Client: The target is a FAS1-like dehydratase domain-containing protein from Alphaproteobacteria.

Target sequence: MEIDRNLIGTSSEAWVVEVERGAIRRFADAIGDENPLWRDGDFARAQGYPDVIAPPSFPVSFVMPGIPPWWEGLDRKRFLAGEHGFSYERAITVGDVLTLRMTLLDVMRKEGRSGAMDLMLQEVRGVDAEGRDVFAHRRTTVYRGVDSKVRGS

Starting binder: MKYDIEIRPHDDGTATVRAAVEDDDDMGALLRLFSSYIDNGFAKDLHIDDEGWIVFRVPLRYVQ

A model of the two together, with the target as the first chain:
């Protein structure tokens, strides 16, 4: 009803991000992570990386330019963030040009404090310019029920 | 290296981080990804679970 389960397995339009050194630094600053792997290219190369790499949670910053089909008609004020998962074939590196696409993997119904809610399991996959997999970012979004004004008695 | 991370937020403003490498020879590289949290003492209850994953708890702002 609220989330169209027939959309499980469908994907967004693809979008492209270019991984810039300044973006990595701003993200690292925002999360308070001083690790030289995302700040110092000489250090990163000494560790065997091509250059500065992004922090593991960096894909949260890859904003889709529109919305995926399964969000249409939903009230986004009812969205709550859930768990994140990341799988890496390799670290995201400064200079990567990544093509991203989000897929609705599953929808689950659950009972919560505000009544029934739907959990959307979503995955953004990123591939490089050669078409090789780089990362997958799984995100659970909670679509919470409408709060009731009636007290529970 | 190939690796996985799971981040589970909690109501108290912290998150549990679980991480694993596909190749055990990459464990040192995995730990270096989290060295700022480990060295500064922000990573609490650091341990390896029954599945071989590194597990620790951090303030939520460090993983958002």
């Amino acid at each position: 009803m609220e989330i169209d389960r027939n959309l499980i397995g469908t994907s967004s339009e693809a979008w492209v991000v270019e991984v810039e050194r300044g973006a990595i630094r701003r993200f690292a600053d925002a999360i308070g992570d001083e690790n030289p792997l995302w700040r110092d290219g000489d250090f990163a190369r000494a560790q065997g990386y091509p250059d500065v790499i992004a922090p593991p949670s960096f894909p949260v910053s890859f904003v889709m330019p529109g919305i995926p089909p399964w969000w249409e008609g939903l009230d986004r004020k009812r969205f709550l963030a859930g768990e994140h998962g990341f799988s890496y074939e390799r670290a995201i590196t400064v200079g990567d040009v990544l093509t991203l696409r989000m897929t609705l993997l599953d929808v689950m119904r659950k009972e919560g404090r505000s009544g029934a809610m739907d959990l959307m399991l979503q995955e953004v996959r990123g591939v490089d310019a050669e078409g090789r997999d780089v990362f997958a970012h799984r995100r659970t979004t909670v679509y919470r029920g409408v709060d009731s004004k009636v007290r529970g008695s | 290296m190939k690796y996985d991370i799971e981040i589970r937020p909690h109501d108290d403003g912290t998150a549990t981080v679980r991480a694993a490498v596909e190749d055990d020879d990459d464990m040192g590289a995995l730990l270096r990804l989290f060295s700022s949290y480990i060295d500064n003492g922000f990573a609490k209850d650091l341990h390896i679970d029954d599945e071989g994953w590194i597990v620790f708890r951090v303030p939520l702002r460090y993983v958002q």

Consultant: Every structure here, and every verdict on whether binding strengthens, weakens or holds, is computed rather than measured.

Client: The first trial gives the binder glutamate in place of Lys2 and arginine in place of Leu33. What happens?

Consultant: Lys2 forms a salt bridge with target Glu89, while Leu33 rests against target Trp38 and Pro56. Predicted affinity falls sharply, and the binder cannot be placed reliably. Glutamate probably repels Glu89, and arginine brings charge into a hydrophobic patch; either could be responsible.

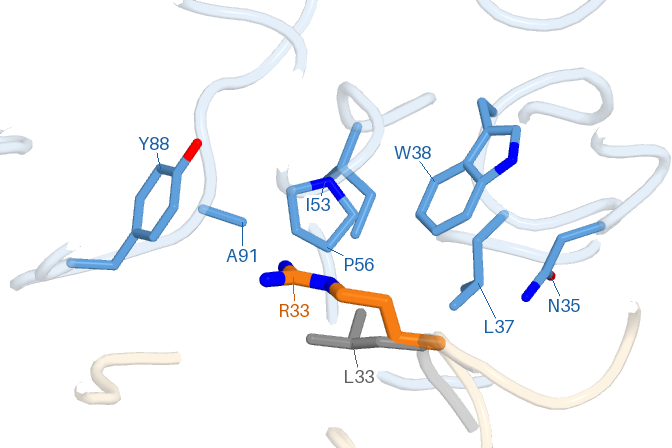
Arginine (orange) in place of Leu33 (gray), overlaid on the earlier pose near target Trp38 and Pro56 (blue). These views use one predicted model apiece and draw its polar contacts as dashes; the discussion ignores those that don't recur across predictions.

Client: What about leucine in place of Phe34?

Consultant: This helix residue only grazes target Asn35 and Pro56. Computed binding goes down. Leucine makes no lasting contact, and the binder's Leu33 and Tyr37 lose their packing on target Pro56 and Asp33, respectively. The ring may help position its neighbors.

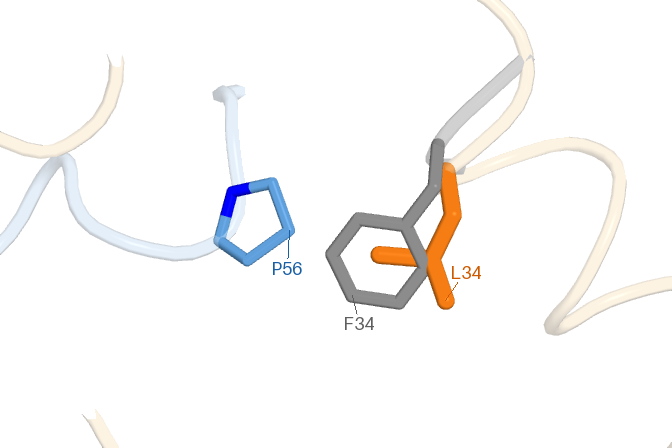
Leucine in place of Phe34, beside target Pro56.

Client: And proline in place of Ile7?

Consultant: Ile7, in the binder's first strand, pairs backbones with target His84 and leans on target Phe86. The variant comes out far behind in the prediction, with no dependable pose. Proline lacks an amide hydrogen and restricts the backbone, which probably disrupts strand pairing.

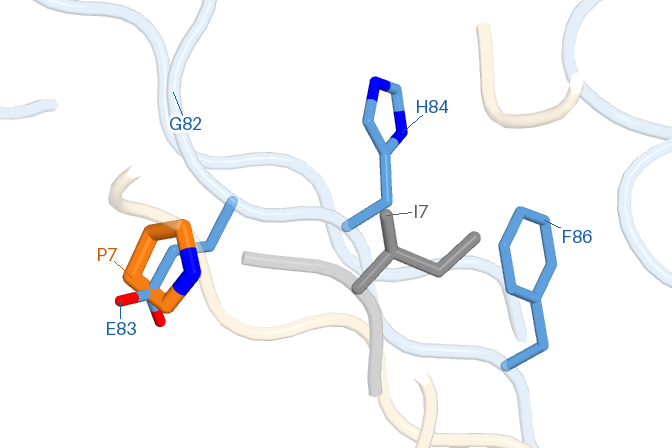
Proline in place of Ile7, overlaid on the earlier pose near target His84 and Phe86.

Client: Next come glutamate in place of Met1 and glutamine in place of Ala29.

Consultant: Met1 brushes target Tyr49 and the stretch from Tyr88 to Arg90; Ala29 just reaches the same Tyr49. The pair is predicted to impair binding greatly. Both new residues remain marginal, so the contacts do not explain the loss.

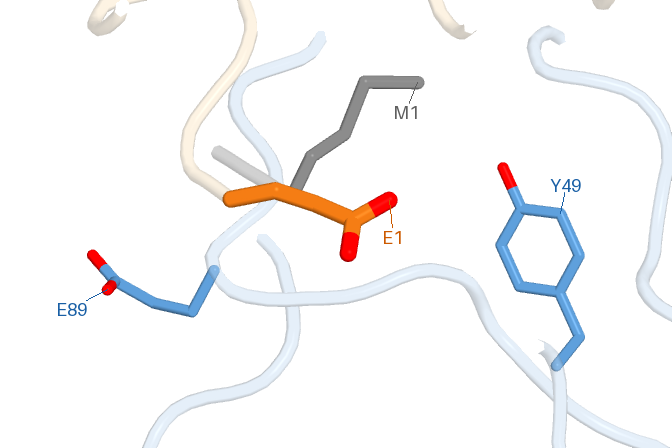
Glutamate in place of Met1, with target Tyr49 and Glu89.

Client: How about lysine in place of Tyr3, with tyrosine in place of Arg8?

Consultant: Tyr3 lies against target Tyr88 and pairs backbones with it, while Arg8 makes a salt bridge with target Glu83. Computed binding goes down steeply, leaving the pose uncertain. Losing aromatic packing, charge pairing or both may loosen the strand.

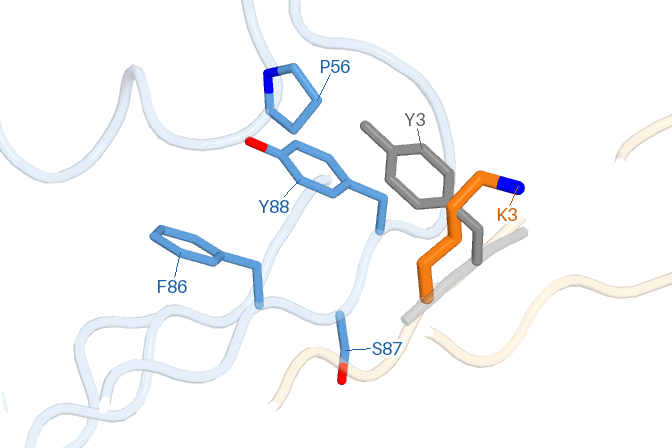
Lysine in place of Tyr3, overlaid on the earlier pose near target Pro56 and Tyr88.

Client: What does arginine in place of Pro9 do?

Consultant: Pro9 sits against target Gly82 and Glu83. Predicted affinity falls. Arginine gains a hydrogen bond to target His84 but gives up that packing, and perhaps useful rigidity too.

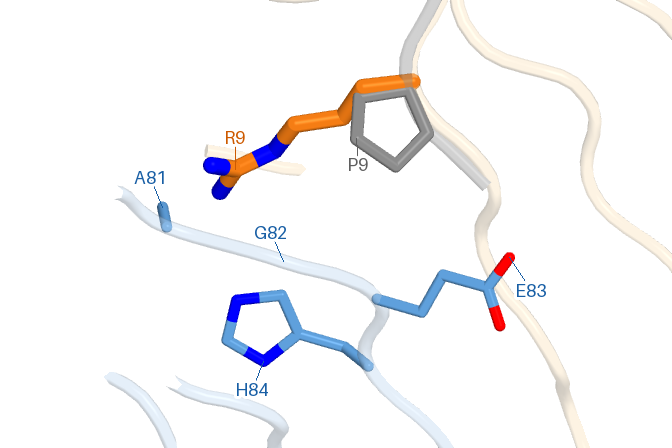
Arginine in place of Pro9, near target Gly82, Glu83 and His84.

Client: And valine in place of Ile5?

Consultant: Ile5 touches target Pro56 and pairs backbones with target Phe86. This swap is predicted to improve binding, and it becomes the reference. Valine keeps the pairing and packs against Phe86, while the binder's Phe34 settles onto Pro56. The smaller side chain still suits a strand and may let the helix fit more closely.

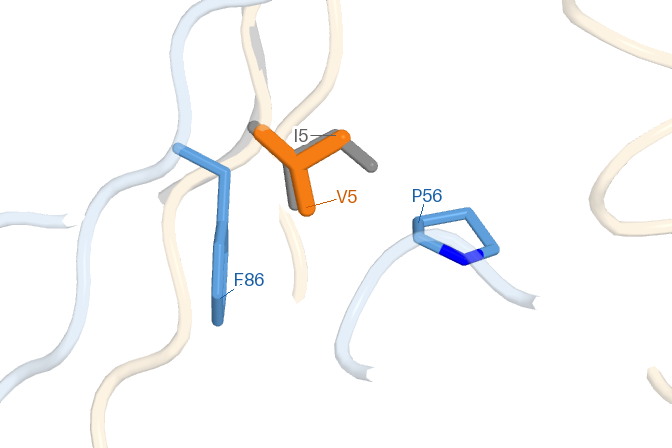
Valine in place of Ile5, with target Pro56 and Phe86.

Client: On that reference, what about leucine in place of Arg32?

Consultant: Arg32 hydrogen-bonds to target Gln47 and, through a backbone bond, to target Asn35. Computed binding holds about level, so the reference stays. Leucine retains the backbone bond and lies against target Leu37, Phe43 and Gln47, apparently trading a polar contact for comparable packing.

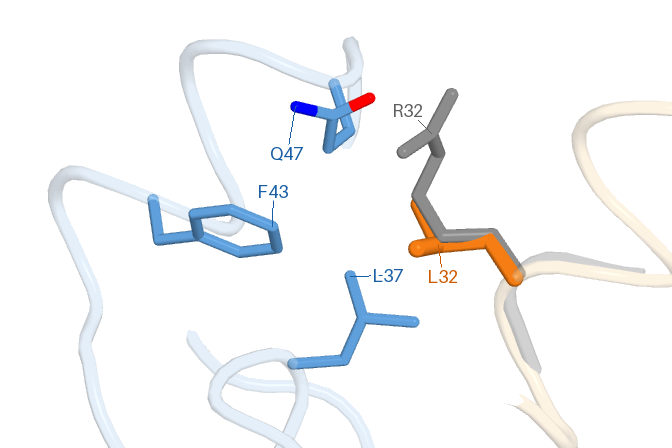
Leucine in place of Arg32, with target Leu37, Phe43 and Gln47.

Client: What about leucine in place of Phe34, now with Val5 present?

Consultant: Here Phe34 rests on target Pro56. The variant comes out behind in the prediction. Leucine finds no stable contact, Val5 loses its packing on target Phe86, and Leu33 slips off Pro56. The ring seems to support a whole hydrophobic cluster.

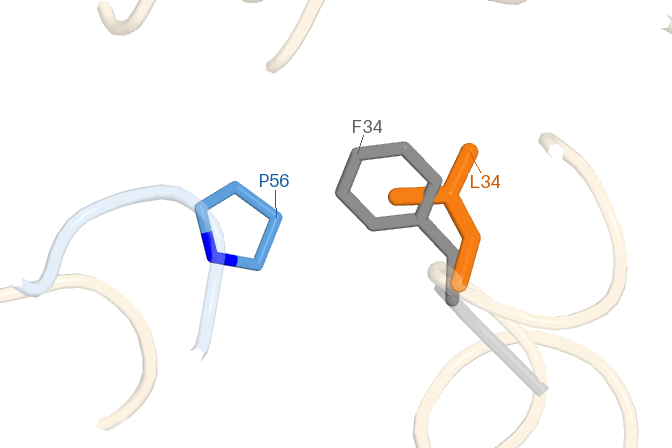
Leucine in place of Phe34 in the Val5 design, beside target Pro56.

Client: The next trial has histidine in place of Glu6 and glutamine in place of Phe34.

Consultant: Glu6 only skims target His84 and Gly85, while Phe34 covers target Pro56. Predicted affinity falls a long way. Histidine hydrogen-bonds to target Glu83, but glutamine hardly reaches Pro56, and Leu33 loses that contact too. Removing the ring is a plausible cause, though histidine may contribute.

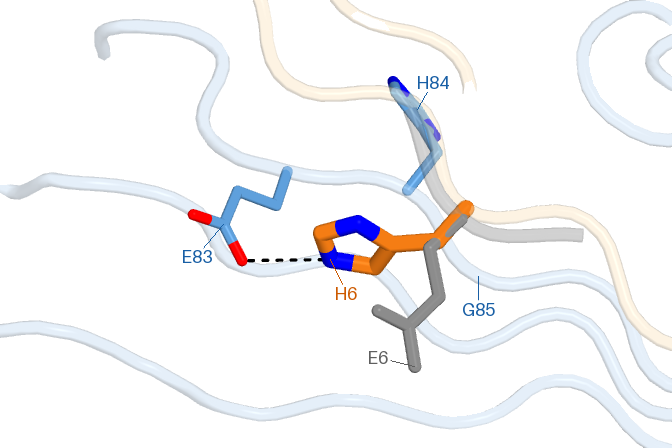
Histidine in place of Glu6, near target Glu83, His84 and Gly85.

Client: How do proline in place of Tyr37 and leucine in place of Gln64 fare?

Consultant: Tyr37 lies against target Asp33, and Gln64, at the binder's tail, has no regular partner. Computed binding goes up, and both swaps join the reference. Proline scarcely touches Asp33, but leucine packs against target His84 and Val63 gains a backbone hydrogen bond to target Ser57. The binder's Ser36 shifts from hydrogen bonding to packing with Asp33, and Arg8 loses its salt bridge. An anchored tail may explain the gain, though this trial cannot separate the swaps.

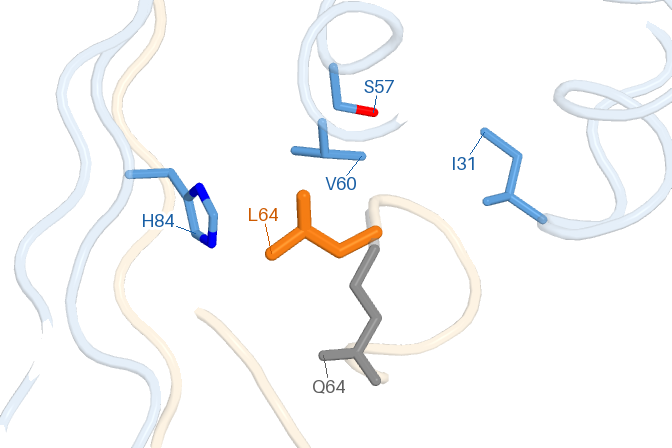
Leucine in place of Gln64, with target Ser57, Val60 and His84.

Client: What about threonine in place of Tyr3?

Consultant: Tyr3 now packs against target Pro56 and Tyr88, besides pairing backbones with the latter. The swap is predicted to impair binding. Threonine preserves the pairing but loses both packing contacts, and Asp4 stops packing on target Ser87. Backbone bonds alone seem insufficient here.

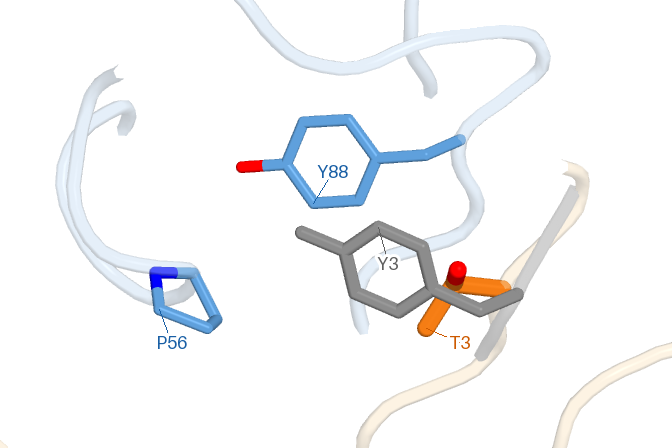
Threonine in place of Tyr3, with target Pro56 and Tyr88.

Client: And tyrosine in place of Met1, with alanine in place of Pro37?

Consultant: Met1 has light contacts around target Tyr49 and Glu89, and Pro37 grazes target Asp33. The variant comes out well behind in the prediction. Tyrosine hydrogen-bonds to Tyr49 and Arg8 regains its salt bridge, but alanine makes no lasting contact. Tyr3 leaves target Pro56 and Ser36 leaves Asp33, so lost packing may outweigh the polar gains.

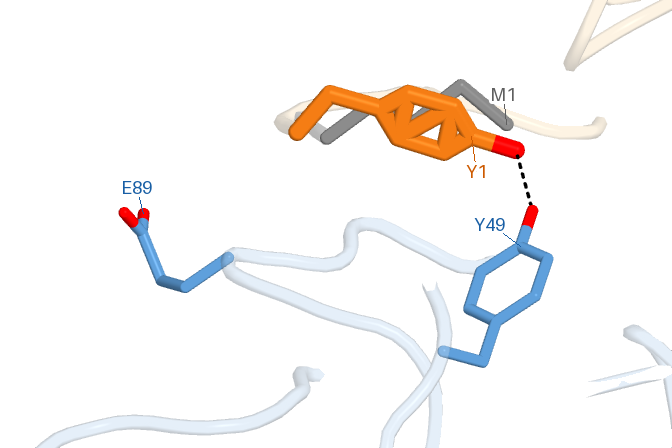
Tyrosine in place of Met1, with target Tyr49 and Glu89.

Client: Next are histidine in place of Asp4 and tyrosine in place of Leu33.

Consultant: Asp4 touches and hydrogen-bonds to target Ser87; Leu33 sits on target Trp38 and Pro56. Predicted affinity is essentially unchanged, and the reference stands. Histidine keeps the hydrogen bond without the packing. Tyrosine keeps leucine's partners, adds target Leu37, Tyr49 and Ile53, and hydrogen-bonds to Tyr49. The patch apparently has room for a ring, though the two swaps might offset each other.

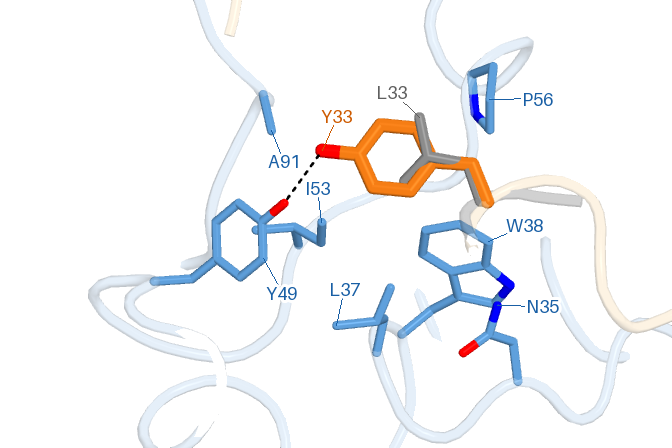
Tyrosine in place of Leu33, among target Leu37, Trp38, Tyr49, Ile53 and Pro56.

Client: What happens with glutamine in place of Leu64?

Consultant: Leu64 rests on target His84. Computed binding goes down. Glutamine only brushes target Phe27, Ile31 and Val60, and the return of Arg8's salt bridge does not compensate. Since Pro37 stays, this shows leucine's own contribution, probably through a better match to that largely nonpolar surface.

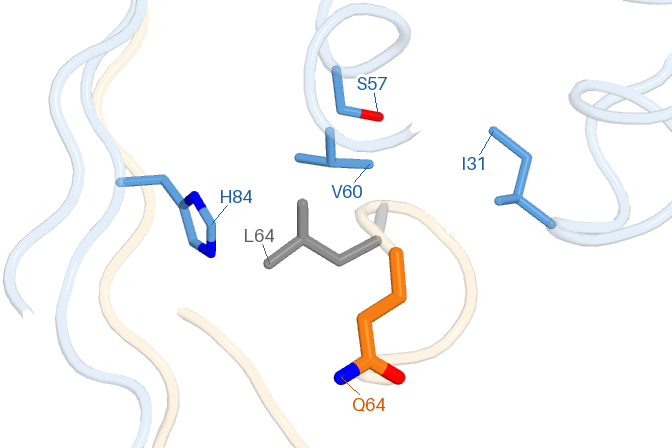
Glutamine in place of Leu64, with target Ile31, Val60 and His84.

Client: And alanine in place of Met1, with methionine in place of Tyr62?

Consultant: Met1 skims the target around Glu89, and Tyr62 just reaches target Ile31. Predicted affinity falls. Both replacements stay peripheral, but Tyr3 loses target Pro56, which hints at an indirect effect of either swap.

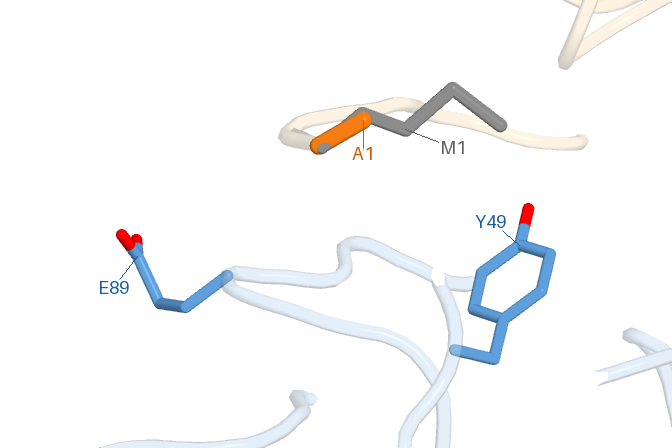
Alanine in place of Met1, with target Tyr49 and Glu89.

Client: Which design is best overall?

Consultant: The one with valine in place of Ile5, proline in place of Tyr37 and leucine in place of Gln64. It comes out far ahead of the start in the prediction, with a confidently modelled interface.

Final binder: MKYDVEIRPHDDGTATVRAAVEDDDDMGALLRLFSSPIDNGFAKDLHIDDEGWIVFRVPLRYVL

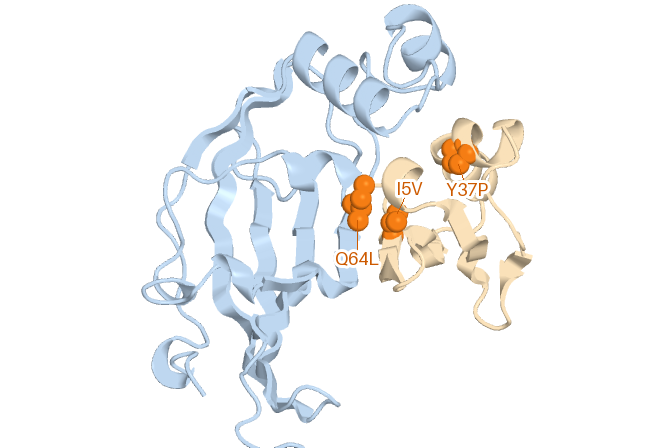
The final complex, with the target pale blue, the binder pale orange and the changed side chains as orange spheres.

Client: So what does this target want from a binder?

Consultant: The predictions favor a strand whose positions 3, 5 and 7 pair backbones with target Tyr88, Phe86 and His84. They favor an aromatic ring at 3, compact valine at 5 and proline at 9, with isoleucine retained at 7. Lys2 complements target Glu89, whereas Arg8's salt bridge appears dispensable.

On the binder's helix, they favor phenylalanine at 34 and a large hydrophobic residue at 33, gathered around target Pro56. Position 32 accepts arginine or leucine. At the tail, leucine at 64 against target His84 is preferred, while the value of Pro37 alone remains unresolved.

Avoid proline at 7, shrinking Tyr3 or Phe34, and glutamine at 64. Be wary of a negative charge at 2, a positive one at 33 and replacing Met1, although those swaps appear only in pairs. Above all, the predictions discourage gaining a hydrogen bond or salt bridge at the expense of close packing.